# Mutations in a minibinder against a chalcone isomerase-like protein from Ferrimonas

A helical tryptophan, flanked by leucine and alanine from another helix, marked the binding site on the target, a chalcone isomerase-like protein from Ferrimonas (possibly a single domain of it). Nearby lay a hydrophobic turn between strands and several charged side chains. All structures and effects on binding described here came from computational prediction, not from laboratory tests.

Target sequence: MTKALPTLLLLFSLEASALPLVGESKLRVLFWDIYTARLYAPDGQYAGITPPLILSLTYHRRIDAEALMEATEEQWQRLGFIDRASRAWLARLAPCFPDVAPGDRLSFSLSEDGGAQLSYNDAPRCRFTPSAGNRRFLAIWLSPRSAYPGFTRRLIAKGE

Starting binder, 80 residues: MSHEEKKRIFLEKIKEIVRLKREGRTEEKREALKELADFIEEYMDEKTFDEIIAELKREGPIDRKAMMRVLIDMLIMAAI

A model of the two together, with the target as the first chain:
């Protein structure tokens, strides 16, 4: 009798905790694996940058917080996202980045109200109110104009 | 291409990127970072790259921190 209650709670907990996996893609640049990305969305299907979404990066190399921030700025410049509002959003992002080591995870979740959260190894680090910045950050990995289109196609499960 | 030619061209490309960064020439820096990555991909394997890096650190023709920052910028150009 008592063993049935733990099993039921476990099943309920699993249903409450997960969006299905859409895809997984490893980013390799030259000789180096940088990270493995995993995308989570309703029904395990990518339908554009629409909430809810979770992007999780498992890093394979050490990257300091300054480098993470510089990469974000470079990608937004390349994507044409730099304006007054985006500069404010980037300023809010800067203190949120940790230094990452091999095996560390950074996750960015986009919630149904359009808000977002950055987590480090499953611990919340920053919350963002609804704005275009939240979607523009995800576009770094998810846009068809991403720096690595083959990586993006595999991540959104288009089979590359 | 000889090892010494690879090292010379690699160093020239690094120095150009340091100059472009110092001068605030962001678009040209981005293009030069891509050219550096393309050169490494075409003419090196990991062993050759590691050897050249070690030689340049020992010989000191450019500041070690500046060189390593360029390499980090090259890698994060497409990664975050």
């Amino acid at each position: 009798m008592t063993k049935a209650l733990p099993t039921l709670l476990l099943l309920f907990s699993l249903e409450a905790s997960a969006l299905p996996l859409v895809g997984e893609s490893k980013l390799r640049v030259l000789f180096w694996d940088i990270y493995t990305a995993r995308l989570y969305a309703p029904d395990g299907q990518y339908a554009g940058i629409t909430p809810p979404l979770i992007l999780s990066l498992t890093y394979h190399r050490r990257i300091d917080a300054e480098a993470l921030m510089e990469a974000t700025e470079e990608q937004w410049q390349r994507l044409g996202f730099i304006d007054r509002a985006s500069r404010a959003w980037l300023a809010r992002l800067a203190p949120c980045f940790p230094d990452v080591a091999p095996g560390d995870r950074l996750s960015f979740s986009l919630s149904e109200d359009g808000g977002a959260q950055l987590s480090y190894n499953d611990a919340p680090r920053c919350r963002f109110t609804p704005s275009a910045g939240n979607r523009r950050f995800l576009a770094i990995w998810l846009s068809p104009r991403s720096a690595y289109p083959g990586f993006t196609r595999r991540l959104i499960a288009k089979g590359e | 291409m000889s090892h010494e030619e690879k090292k010379r061209i690699f160093l020239e490309k690094i120095k150009e990127i340091v100059r472009l960064k110092r001068e605030g020439r962001t678009e040209e820096k981005r293009e030069a970072l891509k050219e550096l990555a393309d050169f490494i991909e075409e003419y090196m394997d990991e062993k050759t790259f590691d050897e050249i890096i070690a030689e340049l650190k020992r010989e000191g023709p450019i500041d070690r921190k500046a060189m390593m920052r360029v390499l980090i910028d090259m890698l994060i150009m497409a990664a975050i």

The binder's second and third helices rested against target Leu30, Phe31 and Trp32. Its fourth helix ran past target Ala67 and Ala71, and its last residue reached the helical tryptophan, Trp141. Each step introduced binder mutations into the template, meaning the best design so far.

## Step 1: K34R and A37V

In the binder's second helix, Lys34 had no stable target contact and Ala37 grazed target Leu30. With both replaced, predicted binding was essentially unchanged, and the template stayed. Val37 packed against Leu30 and binder Met74 reached target Trp32, while Arg34 found no partner. The added packing brought no net benefit here.

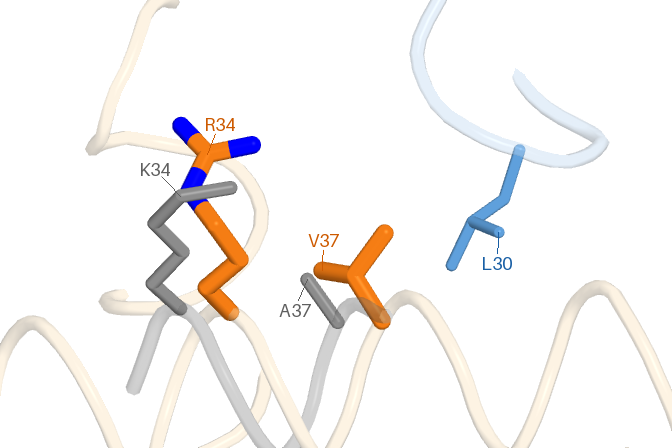
A37V and K34R with target Leu30, showing old side chains in gray, new ones in orange and target residues in blue. These views use one predicted model apiece and draw its polar contacts as dashes; the description keeps to bonds found in a majority of the models.

## Step 2: R30F and M44A

Binder Arg30, in the second helix, formed a salt bridge with target Glu74, and the loop residue Met44 brushed target Phe31. Predicted affinity held about level, so neither mutation was kept. Phe30 lay against target Arg78 and Ala147, binder Thr26 hydrogen-bonded to target Gln77, and Ala44 still brushed Phe31. The new contacts may have offset the lost salt bridge.

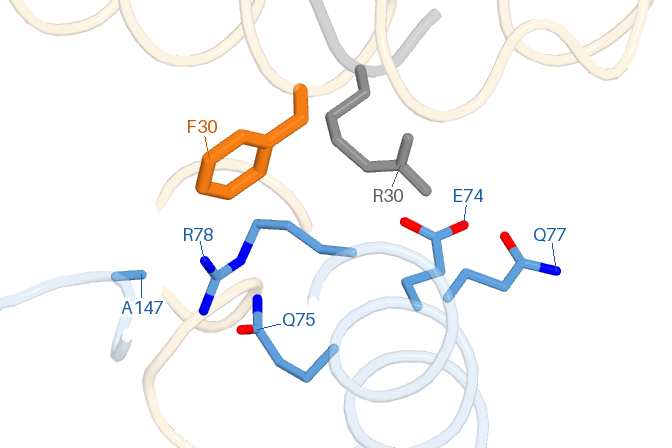
R30F with target Glu74, Gln77, Arg78 and Ala147.

## Step 3: I76D and I80M

Binder Ile76, in the fourth helix, packed against target Ala67 and Ala71, and the terminal Ile80 against Leu68, Ala71 and Trp141. The double mutant was expected to be a much stronger binder and became the template.

The pose shifted. Met80 retained the isoleucine's partners, added target Thr72, Phe97 and Phe137, and made backbone hydrogen bonds with Tyr35 and Trp141. Binder Ala79 gained a backbone hydrogen bond to target Tyr59 and packing against Ile63 and Leu68. Asp76 touched only Ala67. Binder Arg69 lost its salt bridges to target Glu66 and Glu70, but binder Asp73 also moved away from the like charge of Glu70. A long, flexible methionine plausibly seated the tail deeper in the pocket, although this step did not separate the two mutations.

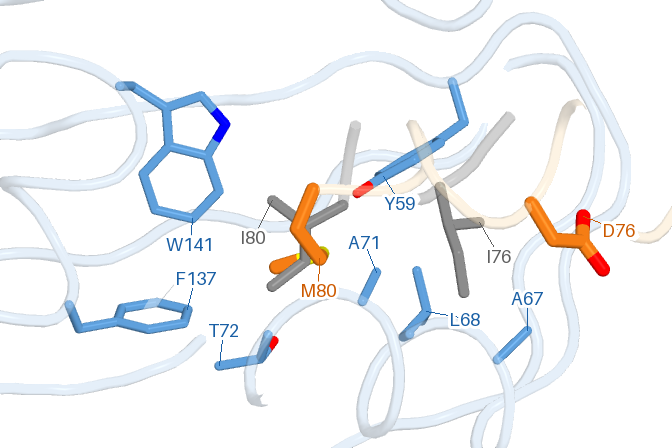
I80M and I76D with target Ala67, Leu68, Ala71, Phe137 and Trp141.

## Step 4: A78L

Binder Ala78, at the end of the fourth helix, lightly touched target Leu27, Val29, Ile34, Tyr35 and Tyr148. Predicted affinity fell sharply, and the mutation was dropped. Leu78 packed on Val29 and made a backbone hydrogen bond to Tyr148, but binder Ala79 lost its hold on target Tyr59, Ile63 and Leu68. The extra bulk probably displaced the tail.

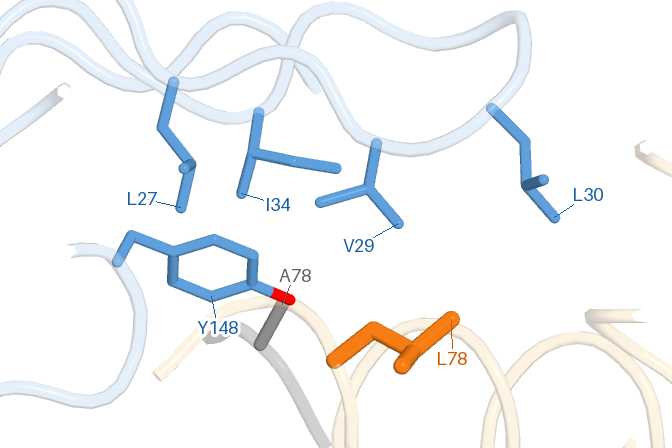
A78L with target Leu27, Val29, Ile34 and Tyr148.

## Step 5: M44E

Binder Met44 made only glancing contact with target Phe31. With glutamate there, predicted binding was much weaker, and methionine stayed. Glu44 had no lasting target contact, and binder Met80 lost its backbone hydrogen bond to target Trp141. Charge may be unwelcome beside this hydrophobic patch, but the contacts did not explain so large an effect.

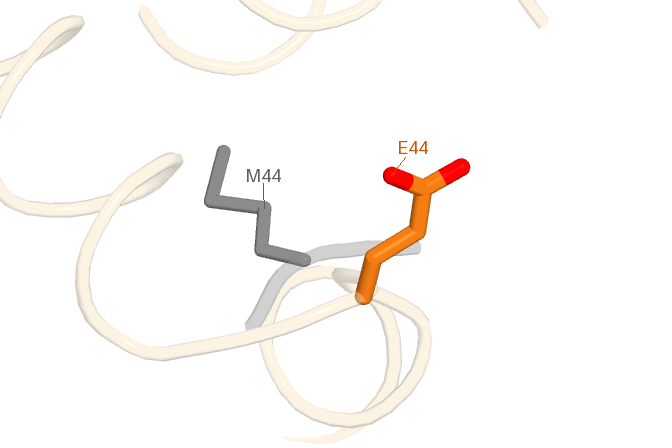
M44E, with the old binder laid onto the new pose and no target residue close enough to draw.

## Step 6: K34F

In this template, binder Lys34 just reached target Glu74. Phenylalanine left predicted affinity about where it was and was not adopted. The ring made no persistent target contact, suggesting that this position contributed little at that stage.

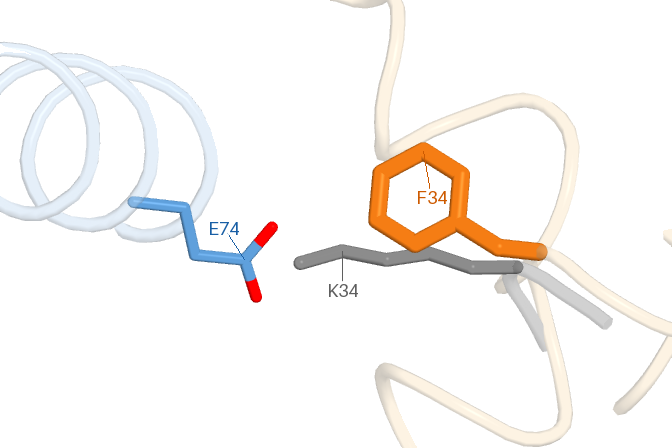
K34F with target Glu74.

## Step 7: K34H and A37D

Binder Lys34 and Ala37 lay at the fringes of target Glu74 and Leu30, respectively. The variant was expected to be a far weaker binder and was discarded. It could not be placed reliably on the target. Since position 34 had tolerated phenylalanine, a carboxylate beside the nonpolar Leu30 was the likelier cause, though it was not tested alone.

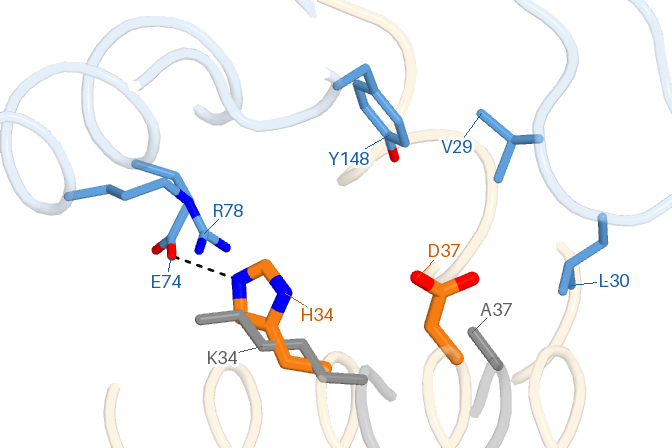
A37D and K34H with target Val29, Leu30 and Glu74.

## Step 8: K29R and M44I

Binder Lys29, in the second helix, no longer held a target contact, and Met44 skimmed target Phe31. Predicted affinity rose, and both mutations entered the template. Arg29 had no steady partner, Ile44 still only skimmed Phe31, and binder Met80 lost contact with target Thr72. These contacts did not account for the gain, which could not be assigned to either mutation.

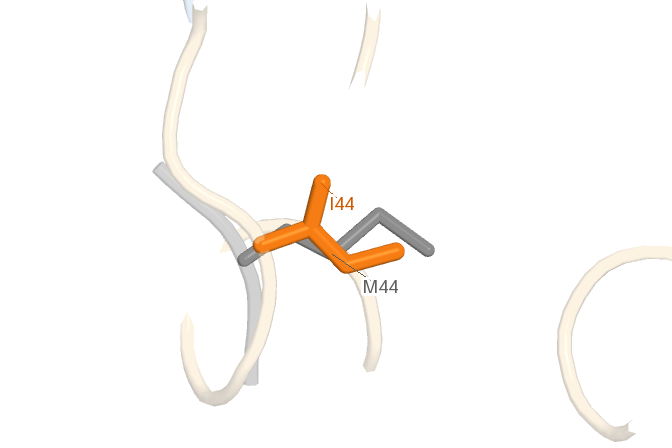
M44I, with no target residue close enough to draw.

## Step 9: R30H and I40V

Binder Arg30 paired with target Glu74, while Ile40, on the same helix, packed against target Leu30 and Phe31. Predicted binding became much weaker, and the template was retained. His30 touched Glu74 without forming a salt bridge, and Val40 kept both partners with a smaller side chain. Lost charge pairing or thinner hydrophobic cover could have been responsible.

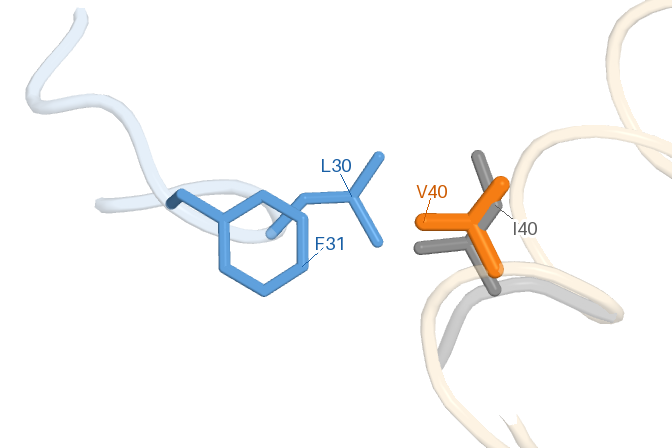
I40V with target Leu30 and Phe31.

## Step 10: E41L and L75I

Binder Glu41, in the second helix, leaned on target Leu30, and Leu75, in the fourth, on target Trp32 and Arg61. A large fall in predicted affinity ruled out the pair. Both new residues kept those partners, but binder Asp76 lost contact with target Ala67. Isoleucine branches closer to the backbone than leucine and may have unsettled the helix's fit, although E41L could also have contributed.

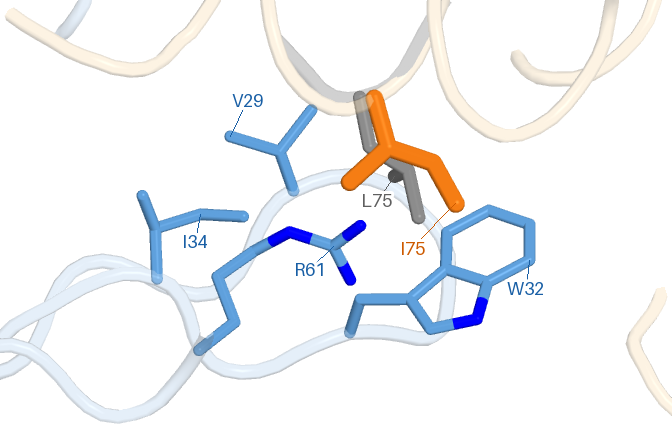
L75I with target Val29, Trp32, Ile34 and Arg61.

## Step 11: I40V and A79Y

Binder Ile40 covered target Leu30 and Phe31, and Ala79 sat against Ile63 and Leu68 with its backbone bond to Tyr59. This variant was expected to be a much weaker binder and was set aside. No trustworthy pose emerged. Tyrosine was probably too large for the alanine's space, but I40V had already appeared in an unfavorable pair.

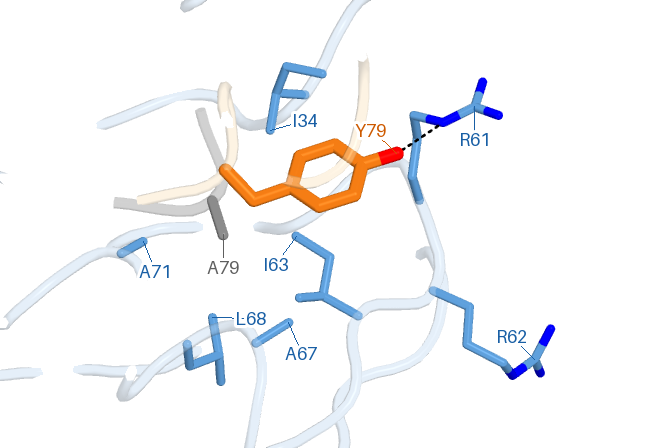
A79Y with target Ile34, Arg61, Ile63 and Leu68.

## Step 12: M80F

Binder Met80 lay among target Leu68, Ala71, Phe97, Phe137 and Trp141, with backbone bonds to Tyr35 and Trp141. Predicted affinity fell steeply with phenylalanine, so methionine remained. The binder's placement became uncertain, suggesting that a broad, rigid ring could not follow the path of the slender methionine.

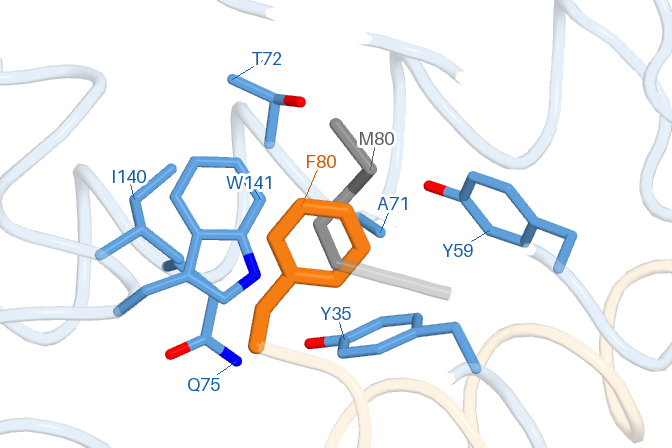
M80F with target Tyr35, Tyr59, Ala71 and Trp141.

## Step 13: R30W and I44R

Binder Arg30 supplied a salt bridge to target Glu74, and Ile44 grazed target Phe31. Predicted binding was far weaker, and neither mutation was carried forward. The complex had no dependable pose. An aromatic residue at 30 had been tolerated in step 2, on a different template, whereas charge at 44 had been costly in step 5. This tentatively pointed to Arg44.

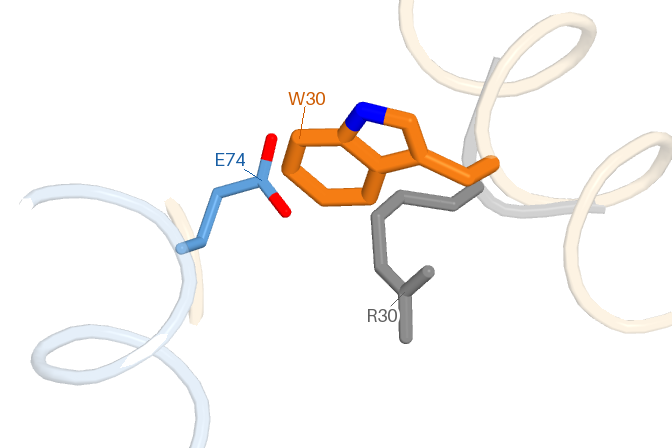
R30W with target Glu74, the variant laid onto the earlier design's pose.

## Step 14: E46H and A79L

Binder Glu46, in the third helix, rested on target Phe31, while Ala79 contacted target Tyr59, Ile63 and Leu68. Together the mutations brought a large fall in predicted affinity and were rejected. Again no pose could be trusted. Both enlargements of Ala79 had thus ended alike, consistent with crowding, although each came with a second mutation.

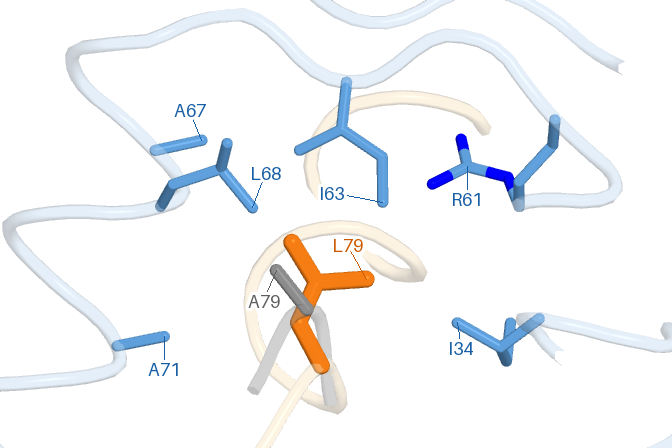
A79L with target Ile34, Arg61, Ile63 and Leu68.

## Step 15: I40A and L75I

Binder Ile40 packed on target Leu30 and Phe31, and Leu75 on Trp32 and Arg61. The result was expected to be a far weaker binder, leaving the template in place. Ala40 reached Leu30 but not Phe31, while Ile75 kept the leucine's partners. Uncovering Phe31 was a plausible cost, but L75I had also featured in the decline at step 10.

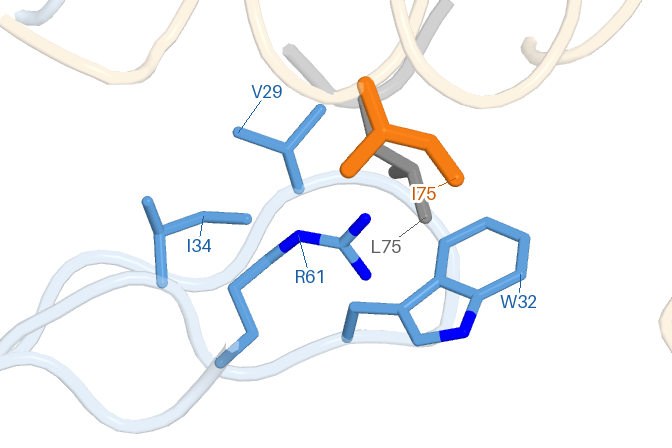
L75I with target Val29, Trp32, Ile34 and Arg61.

## Step 16: I72W

Binder Ile72, in the fourth helix, made slight contact with target Arg61. Predicted binding was weaker with tryptophan, which was not kept. Trp72 did pack against Arg61, an often favorable pairing of ring and cation, so the contacts left the decline unexplained.

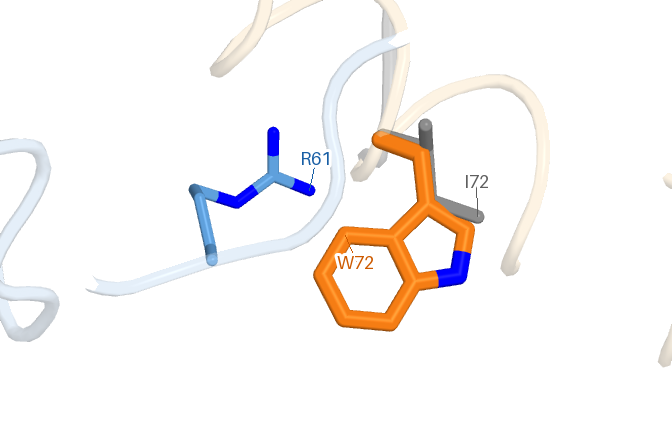
I72W with target Arg61.

## Step 17: M80I

This mutation restored the starting residue where binder Met80 contacted target Tyr35, Leu68, Ala71, Phe97, Phe137 and Trp141. Predicted affinity fell substantially, and methionine was retained. Ile80 touched target Thr72 and Gln75 but missed Phe97 and Phe137 and lacked the backbone bond to Trp141. Binder Ala79 also lost target Tyr59 and Leu68. This single reversal isolated the value of methionine, whose longer, unbranched chain apparently let the whole tail settle.

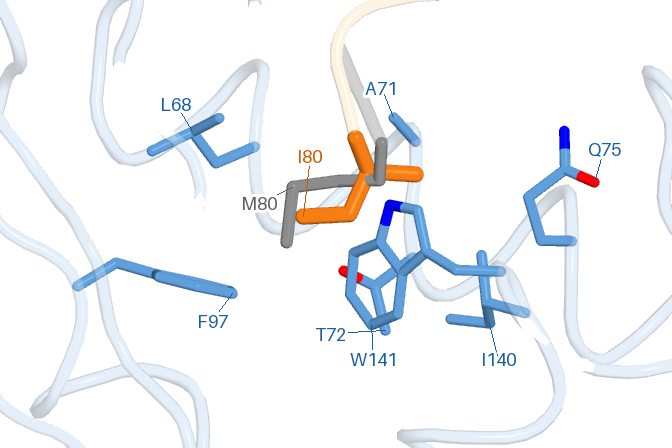
M80I with target Leu68, Ala71, Thr72, Gln75, Phe97 and Trp141.

## Step 18: A37V

Binder Ala37 made marginal contact with target Leu30. With valine, the design was expected to be a stronger binder, and it became the template. Val37 packed against Leu30 and binder Leu75 gained target Val29, although binder Asp76 lost a salt bridge to target Arg61. Valine probably filled a small hydrophobic gap. Its lack of benefit in step 1 may have reflected the earlier pose or the accompanying K34R.

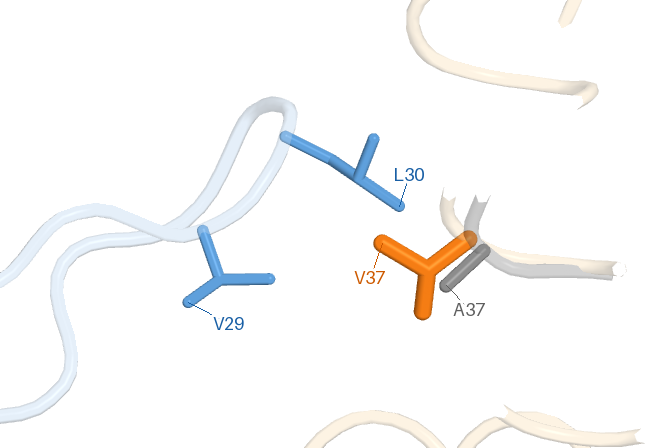
A37V with target Val29 and Leu30.

## The final design

The best design overall came from step 18 and carried K29R, A37V, M44I, I76D and I80M. Its predicted binding was much stronger than that of the start, and its interface was modelled with confidence.

Final sequence: MSHEEKKRIFLEKIKEIVRLKREGRTEERREALKELVDFIEEYIDEKTFDEIIAELKREGPIDRKAMMRVLIDMLDMAAM

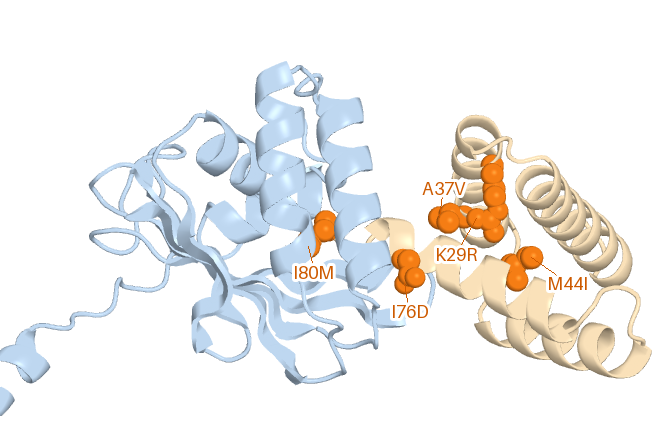
The final complex, with the target in pale blue, the binder in pale orange and side chains that differ from the start as orange spheres.

## What the predictions favored

At the target's Trp141 pocket, the predictions favored a long, flexible methionine at binder position 80 over branched isoleucine or aromatic phenylalanine. They also favored small residues at 78 and 79, which appeared to preserve the tail's backbone hydrogen bonds to target Tyr35, Tyr59 and Trp141. The evidence at 79 came only from paired mutations.

Over target Val29 to Trp32, the preferred surface was largely hydrophobic, with binder Val37, Ile40, Phe49, Met74 and Leu75, edged by Glu41 and Glu46. Variants that shortened Ile40 or placed isoleucine at 75 all had much weaker predicted binding, though neither change was made alone. Binder Arg30 and Lys34 formed salt bridges with target Glu74 in the final design, but each had proved replaceable on an earlier template.

The predictions argued against bulk at binder positions 72, 78 and 79, against charge at 44, and more tentatively against an acidic residue at 37.